# Designing a minibinder against a Pristionchus NTR domain

The binder covered a surface made mostly of loops: the start of the target chain, a loop presenting a leucine, and a stretch rich in cysteine and alanine, with strands alongside. The target was an NTR domain-containing protein from Pristionchus, possibly just one domain of it, and the binder was a helical miniprotein of 65 residues. Every structure and binding effect here was computed, not measured.

Target sequence: MKIVVKPPKETFCDADWVSHIRLLTKEVGELVPGSPQGIENIRYEVEHVEVFKKPTDVDALSTEIFGSSLGDLRLEEGKEYLLCGRVKDGKLSCAACGQVKPEEVYLLVAEWNEIPASFIEEMKNFE

Starting binder: VSIKELKDFFKENGYLEMYDLVEDFVKHFKDFYGIDDDQYIANSFLIYLYFNYPEYYKLVEENLN

Backbone model:
């Protein structure tokens, strides 16, 4: 049995935002409000190098993105990624399962330098 | 693999800590992410097992399909 990965176009269409980001800081340690013990909030501070999709009601994506230890993407400070997610309660969120990536990127998320230019060109046409 | 299949497998085989973890995933993904898509949550749980509980990932892989 293997983990089922949705086609990139379906993932792109389901996402509220898709962006080429550079991770500036990763902060872990605040408990998720109302959560069982041990689930940690993760706050990412990012630079949006290029935005591919955003909600229609904003001029720019927030530089803060939120995840949790149960959806941990294992992102590393100083690295660049193709990252996507949803908006929840006015905040950008990201989780391990729902990332737009080429087939050859196993699990989690694609570092920007792993993505063929042909994939980026194709993705720009998903809308 | 569905949330029901995971829960049934863990309960039937006495892996109650993993059963509880599946329930934690369902609640957390609904509360924190606003996601109640069973397949999305099941995939997220399996990714978590792959990295954090590889022996349980192997058991699921061998017994559920």
């Amino acid at each position: 049995m293997k983990i089922v990965v949705k086609p990139p176009k379906e993932t792109f269409c389901d996402a509220d935002w898709v962006s080429h980001i550079r991770l500036l800081t990763k902060e872990v340690g605040e408990l998720v409000p109302g959560s069982p013990q041990g689930i940690e909030n993760i706050r990412y501070e990012v630079e949006h190098v290029e935005v591919f999709k955003k909600p229609t009601d904003v001029d720019a994506l927030s530089t803060e993105i939120f995840g949790s230890s149960l959806g941990d993407l294992r992102l590393e400070e100083g690295k660049e990624y193709l990252l996507c997610g949803r908006v929840k309660d006015g905040k950008l969120s990201c989780a391990a399962c729902g990332q737009v990536k080429p087939e050859e990127v196993y699990l989690l998320v694609a570092e920007w330098n792993e993505i063929p230019a042909s994939f980026i060109e194709e993705m720009k046409n998903f809308e | 693999v569905s949330i029901k299949e995971l829960k049934d497998f863990f309960k039937e085989n006495g892996y109650l800590e993993m059963y509880d973890l599946v329930e934690d995933f369902v609640k957390h993904f609904k509360d924190f992410y606003g996601i109640d898509d069973d397949q999305y949550i099941a995939n997220s749980f399996l990714i978590y097992l792959y990295f954090n509980y590889p022996e349980y990932y192997k058991l699921v892989e061998e017994n559920l399909n």

In the starting model, binder helix 2 lay across target residues Phe66 to Leu70 and reached Ser93 to Ala95. Helix 3 covered target Ile3, Val4 and Ala96 to Gly98. Each design was made from the current lead, meaning the best binder so far, and compared with it.

## The binder's tail and helix 2

The first design carried Leu64Ala, at a tail residue that only grazed target Met1. Computed binding went down. Ala64 kept no steady contact, although binder Asp24 and Gln39 picked up target Gln37 and Val4, respectively. The leucine may have helped seat the tail, but so faint a contact explained little.

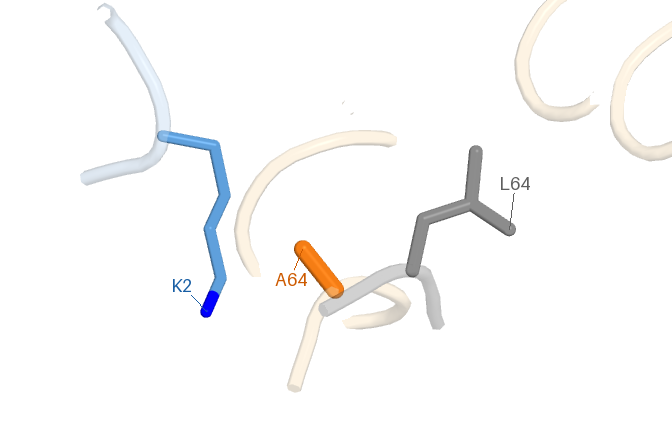
Leu64Ala near target Lys2, with the old side chain in gray, the new one in orange and target residues in blue. Throughout, dashed lines are the polar contacts of just the one model drawn; the text counts only contacts that most of the models share.

Phe25Ile changed a helix 2 ring that rested on target Leu70. Predicted affinity decreased sharply. Ile25 still touched Leu70, but neighboring contacts shifted: binder Tyr33 traded its hydrogen bond to the target's Cys94 backbone for one to the Leu70 backbone, and binder Ile47 left target Ala96. A smaller, β-branched side chain probably could not hold the helices in the same arrangement.

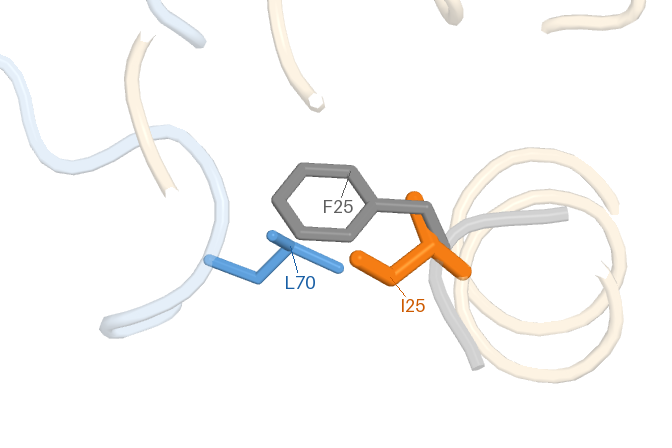
Phe25Ile beside target Leu70.

The next design combined Asp24Leu and His28Val. Asp24 had brushed target Pro36 and Leu70, while His28 lay against Ile39, Ser68 and Leu70 and hydrogen-bonded to Ser68. The modelled interaction got weaker. Leu24 reached target Ile39 and Leu70, but Val28 kept only Leu70. The added hydrophobic surface may not have repaid the lost hydrogen bonding to Ser68, though neither mutation was tested alone.

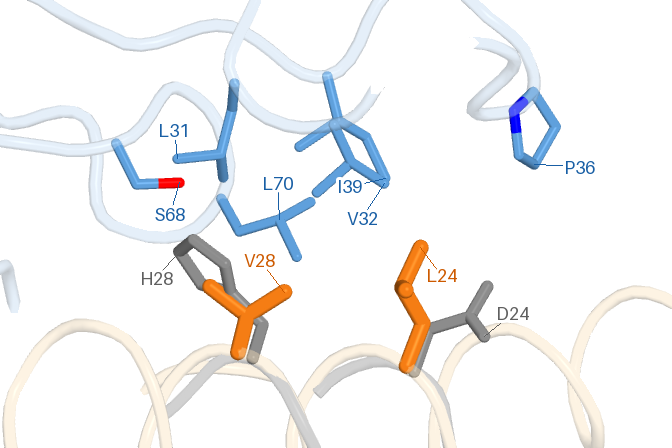
Asp24Leu and His28Val with target Pro36, Ile39, Ser68 and Leu70.

Tyr33Phe came together with Asn65Leu. Tyr33 sat against target Gly67 and Ser93 to Ala95, hydrogen-bonding to Ser68 and to the backbones of Ser68 and Cys94, whereas Asn65 hardly reached target Met1. The pair was computed to be unfavorable. Phe33 occupied much the same site without the hydrogen bonds, and Leu65 met target Lys2. Losing the hydroxyl was a plausible cause, but the tail mutation could also have contributed.

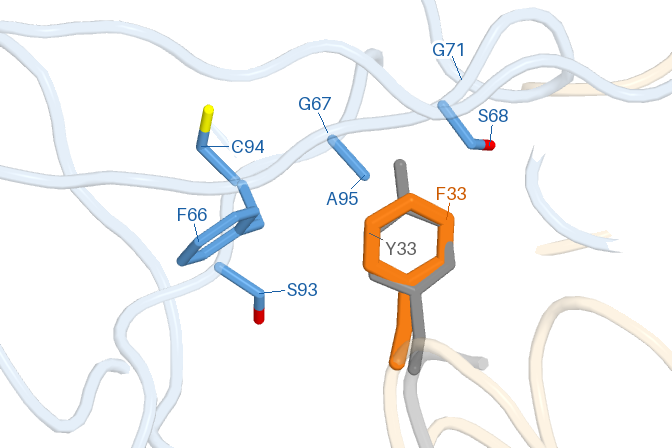
Tyr33Phe among target Gly67, Ser68, Ser93, Cys94 and Ala95.

Tyr33His then changed only that tyrosine, the bridge between target Ser68 and Cys94. Predicted affinity was lower, so the starting binder remained the current lead. His33 hydrogen-bonded to target Ser93 and touched Ala95, but no longer reached Ser68 or Cys94. Histidine is aromatic and polar too, yet it was apparently too short to span the same backbone groups.

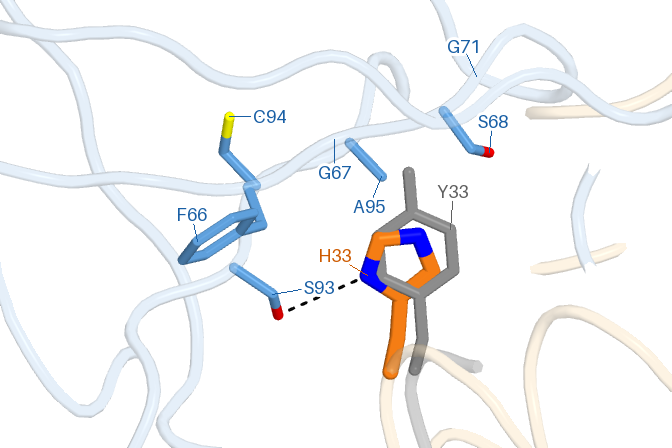
Tyr33His with target Ser68, Ser93, Cys94 and Ala95.

## Around the target's cysteine loop

Tyr40Phe removed the hydroxyl from a helix 3 ring lying on target Cys97 and Gly98. Computed binding went up, and this design became the current lead. Phe40 kept those partners and added target Ala95, while binder Tyr33 lost its hydrogen bond to the Ser68 side chain but retained its backbone bonds. A hydroxyl is costly to bury without a partner, so a plain ring probably suited this small, largely nonpolar patch better.

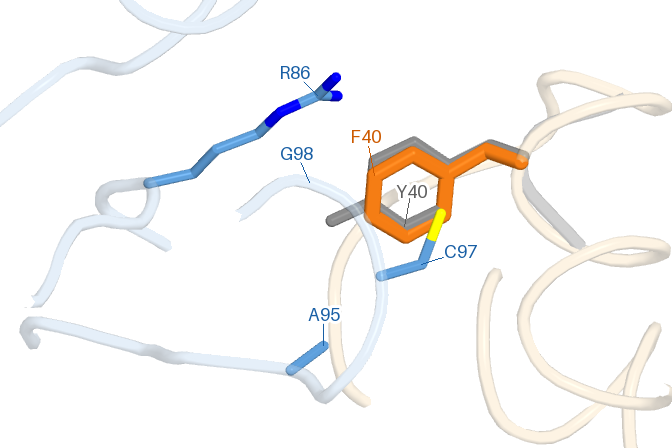
Tyr40Phe beside target Arg86, Ala95, Cys97 and Gly98.

On that background, Phe29Leu replaced a helix 2 ring in contact with target Leu70. The modelled interaction got much weaker. The complex could not be placed reliably, leaving no new contacts to interpret. The ring may have supported the binder's own helix packing in a way that leucine could not.

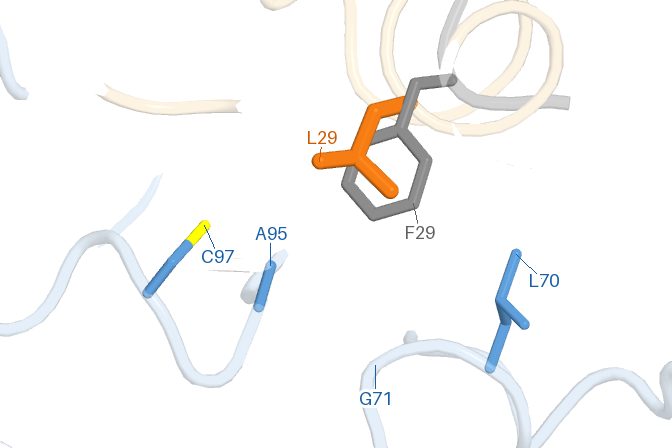
Phe29Leu with target Leu70, Gly71, Ala95 and Cys97.

## Helix 1 and the target's N-terminus

Lys4Gln removed a positive charge from a helix 1 position with no lasting target contact. Predicted affinity was essentially unchanged, and the mutation was not kept. Gln4 also stayed clear of the target, which suggested that this charge mattered little to the interface.

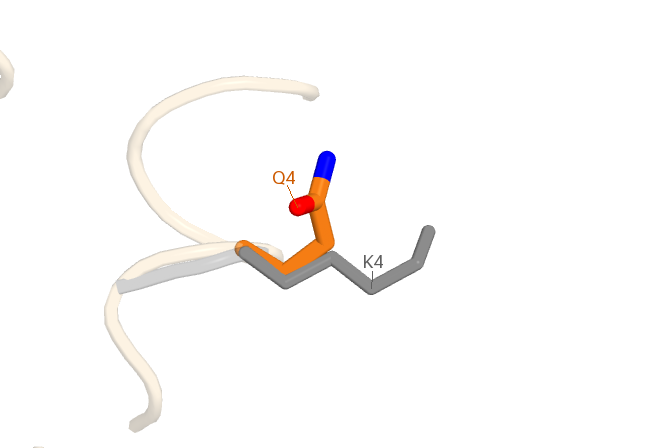
Lys4Gln on the binder, with no target residue close enough to be drawn.

Ile47Tyr and Tyr57Ile were tried together. In the current lead, Ile47 in helix 3 sat on target Ala96 and Cys97, and Tyr57 in helix 4 touched target Met1. Computed binding went down. Tyr47 reached target Met1, Ile3, Cys97 and Leu108 but left Ala96, and Ile57 stayed on Met1. Meanwhile, binder Tyr33 slid away from target Ser93 and Cys94 toward Gly67 and Leu70. The bulkier residue at 47 may have displaced the binder, although the effects of the two mutations could not be separated.

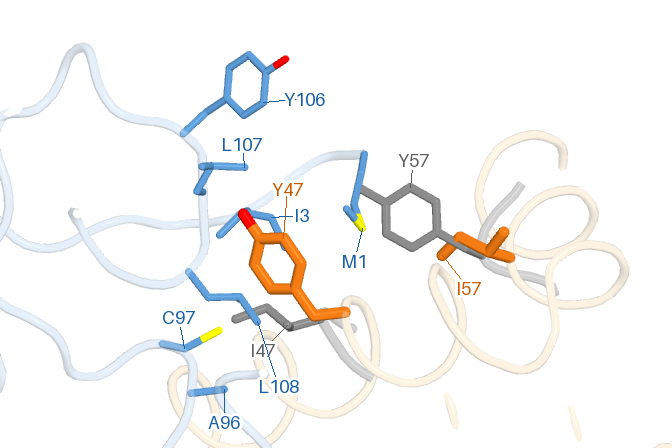
Ile47Tyr and Tyr57Ile with target Met1, Ile3, Ala96, Cys97 and Leu108.

Val1Glu and Ser2Thr altered the start of the binder, where neither residue held a steady target contact in the current lead. Predicted affinity increased, and both mutations were carried forward with Phe40. Glu1 remained free of the target, but binder Thr2, Glu5 and Leu6 gathered around target Met1, and binder Tyr50 met target Tyr106. Threonine can cap a helix, and a nearby negative charge complements the helix dipole, so the pair may have steadied helix 1 against Met1. Neither could be credited alone.

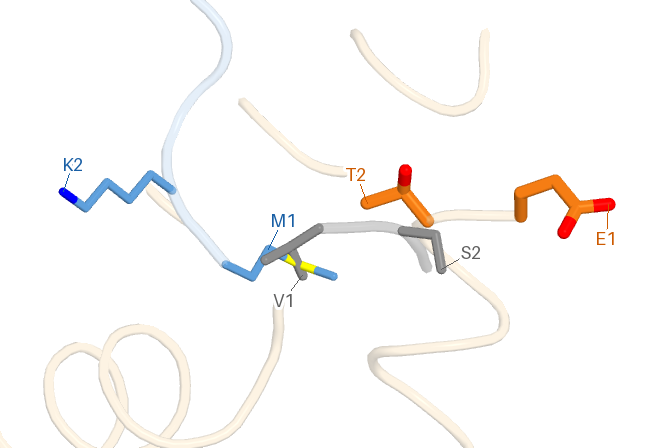
Val1Glu and Ser2Thr near target Met1 and Lys2.

## The Leu70 loop and neighboring strands

Tyr48Ser shortened a helix 3 side chain that leaned on target Leu70. It was computed to be strongly unfavorable. Ser48 had no stable target contact, and binder Ile47 lost target Cys97. The tyrosine had probably formed one wall of an aromatic enclosure around Leu70, which serine was too small and polar to complete.

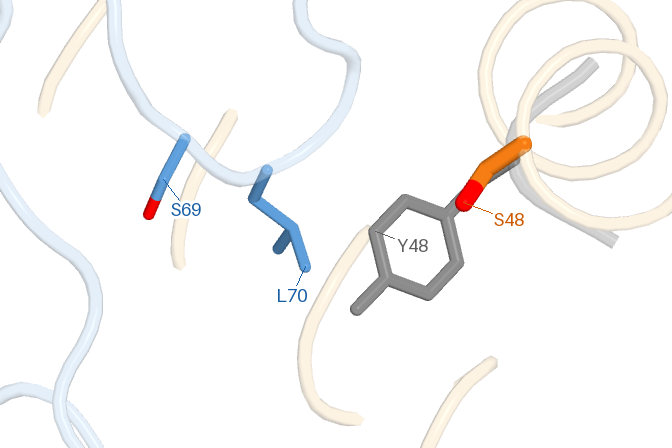
Tyr48Ser beside target Ser69 and Leu70.

Ile35Leu swapped isomers in the loop between helices 2 and 3, where the isoleucine touched target Arg86. Predicted affinity was far lower. Leu35 still touched Arg86, so the local contact did not explain the result. Farther away, binder Gln39, Asn43 and Glu61 lost contacts with target Val4, Ile3 and Met1, respectively. The different branching may have altered the loop and the placement of the helices after it.

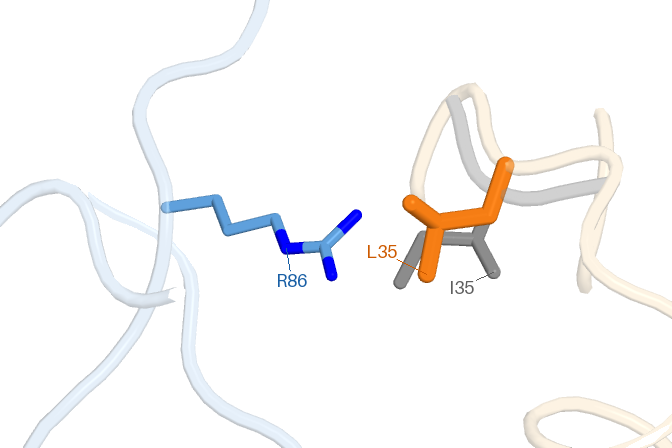
Ile35Leu next to target Arg86.

Phe29Gly deleted a ring that, in the current lead, only skimmed target Leu70, Gly71 and Ala95. Computed binding went down steeply. Gly29 made no steady contact, binder His28 and Tyr33 each lost an interaction with target Ser68, and binder Phe40 left target Ala95. Glycine tends to destabilize helices, but helix-friendly leucine had also fared badly here, so the likelier shared cause was the loss of a ring that braced its neighbors.

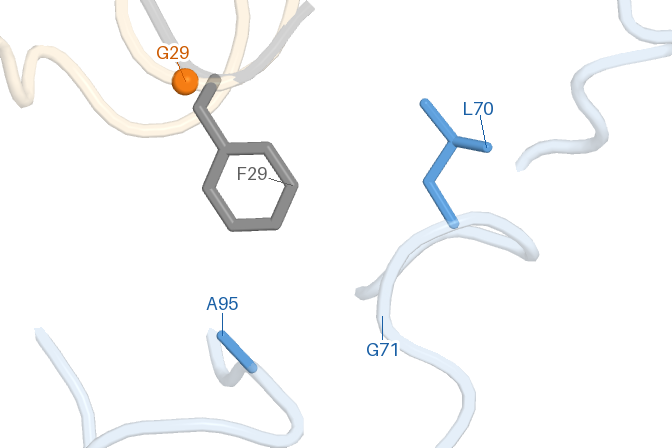
Phe29Gly with target Leu70, Gly71 and Ala95.

Ser44Arg put a long, charged side chain on helix 3, where serine had lightly contacted target Leu70 and Cys97. Predicted affinity decreased greatly. No trustworthy bound arrangement emerged, so the reason remained uncertain. The serine's position between these target loops suggested a space too tight for arginine.

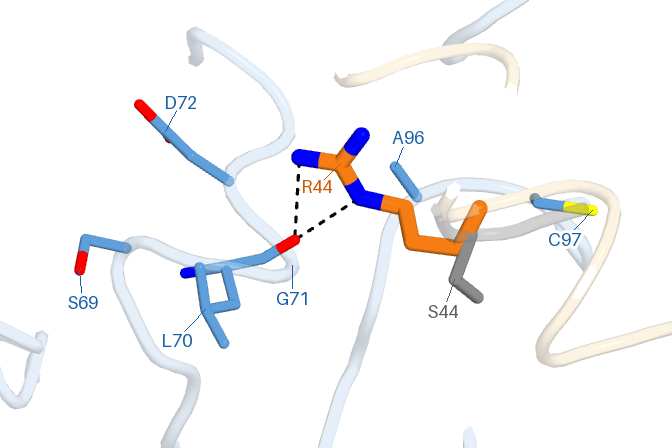
Ser44Arg among target Leu70, Gly71, Asp72, Ala96 and Cys97.

## Along the target's backbone

Tyr33Leu replaced the ring that lay on target Ser93 to Ala95 and bonded to the Ser68 and Cys94 backbones. The modelled interaction became far weaker. Leu33 made only glancing contacts, binder Asp31 lost its backbone hydrogen bond to target Lys88, and binder Phe32 came off target Phe66 and Ser68. Given the milder losses with phenylalanine and histidine on the earlier background, the ring probably seated this end of helix 2 while the hydroxyl fastened it.

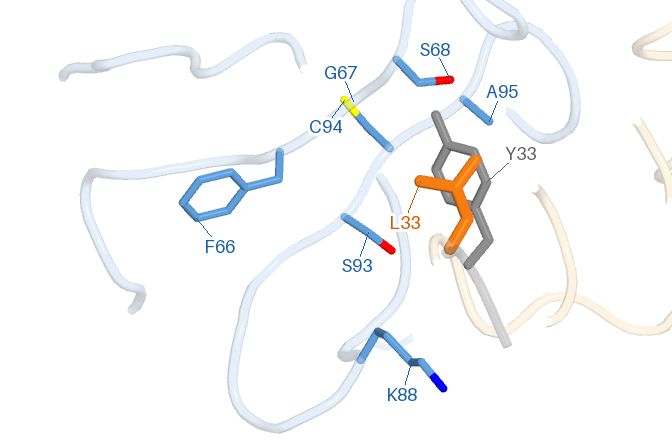
Tyr33Leu with target Phe66, Ser68, Lys88, Ser93, Cys94 and Ala95.

Asn43Tyr changed a helix 3 residue that touched target Ile3, Val4 and Cys97 and hydrogen-bonded to the Val4 backbone. Computed binding went down. Tyr43 contacted target Ile3, Val5 and Cys97 but lost that bond, and binder Gln39 bonded to the Val4 backbone instead. Binder Ile47 also left target Ile3. The compact amide seemed to fit against this stretch of backbone better than a large ring.

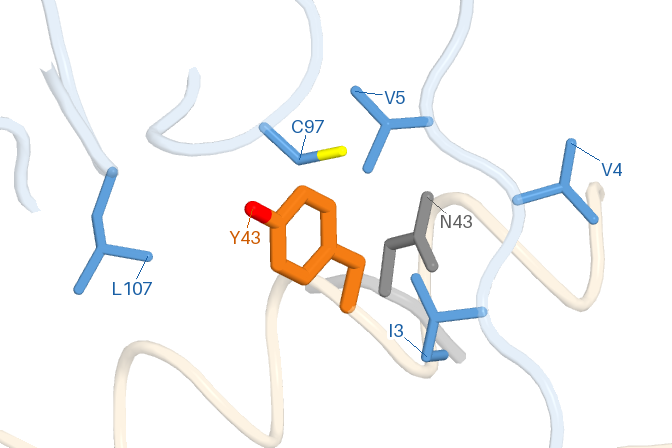
Asn43Tyr beside target Ile3, Val4, Val5 and Cys97.

## The interface as a whole

The best design combined Val1Glu, Ser2Thr and Tyr40Phe. Its predicted affinity was far higher than that of the starting binder, and its interface was modelled with confidence.

Final binder: ETIKELKDFFKENGYLEMYDLVEDFVKHFKDFYGIDDDQFIANSFLIYLYFNYPEYYKLVEENLN

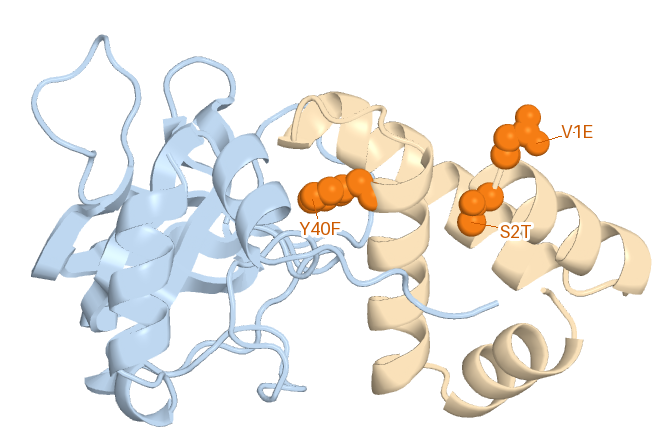
The final complex, with the target in pale blue, the binder in pale orange and the side chains changed by Val1Glu, Ser2Thr and Tyr40Phe as orange spheres.

The predictions favored aromatic rings at binder positions 25 and 48 around target Leu70, with Phe29 nearby. They favored polar groups where the target offered a partner: binder Tyr33 for the Ser68 and Cys94 backbones, Asn43 for the Val4 backbone and, less certainly, His28 for Ser68. Over target Ala95 to Gly98, they preferred nonpolar side chains, namely binder Phe40 and probably Ile47. Binder Glu1 and Thr2 were favored as a pair, with helix 1 resting on target Met1.

The models argued against shrinking the rings at binder positions 25, 29, 33 and 48, putting bulky residues at 43 or 44, or replacing Ile35 even with leucine. Light contact with the target did not make a position safe to mutate, since changes at binder Phe29 and Ser44 brought large losses in computed binding.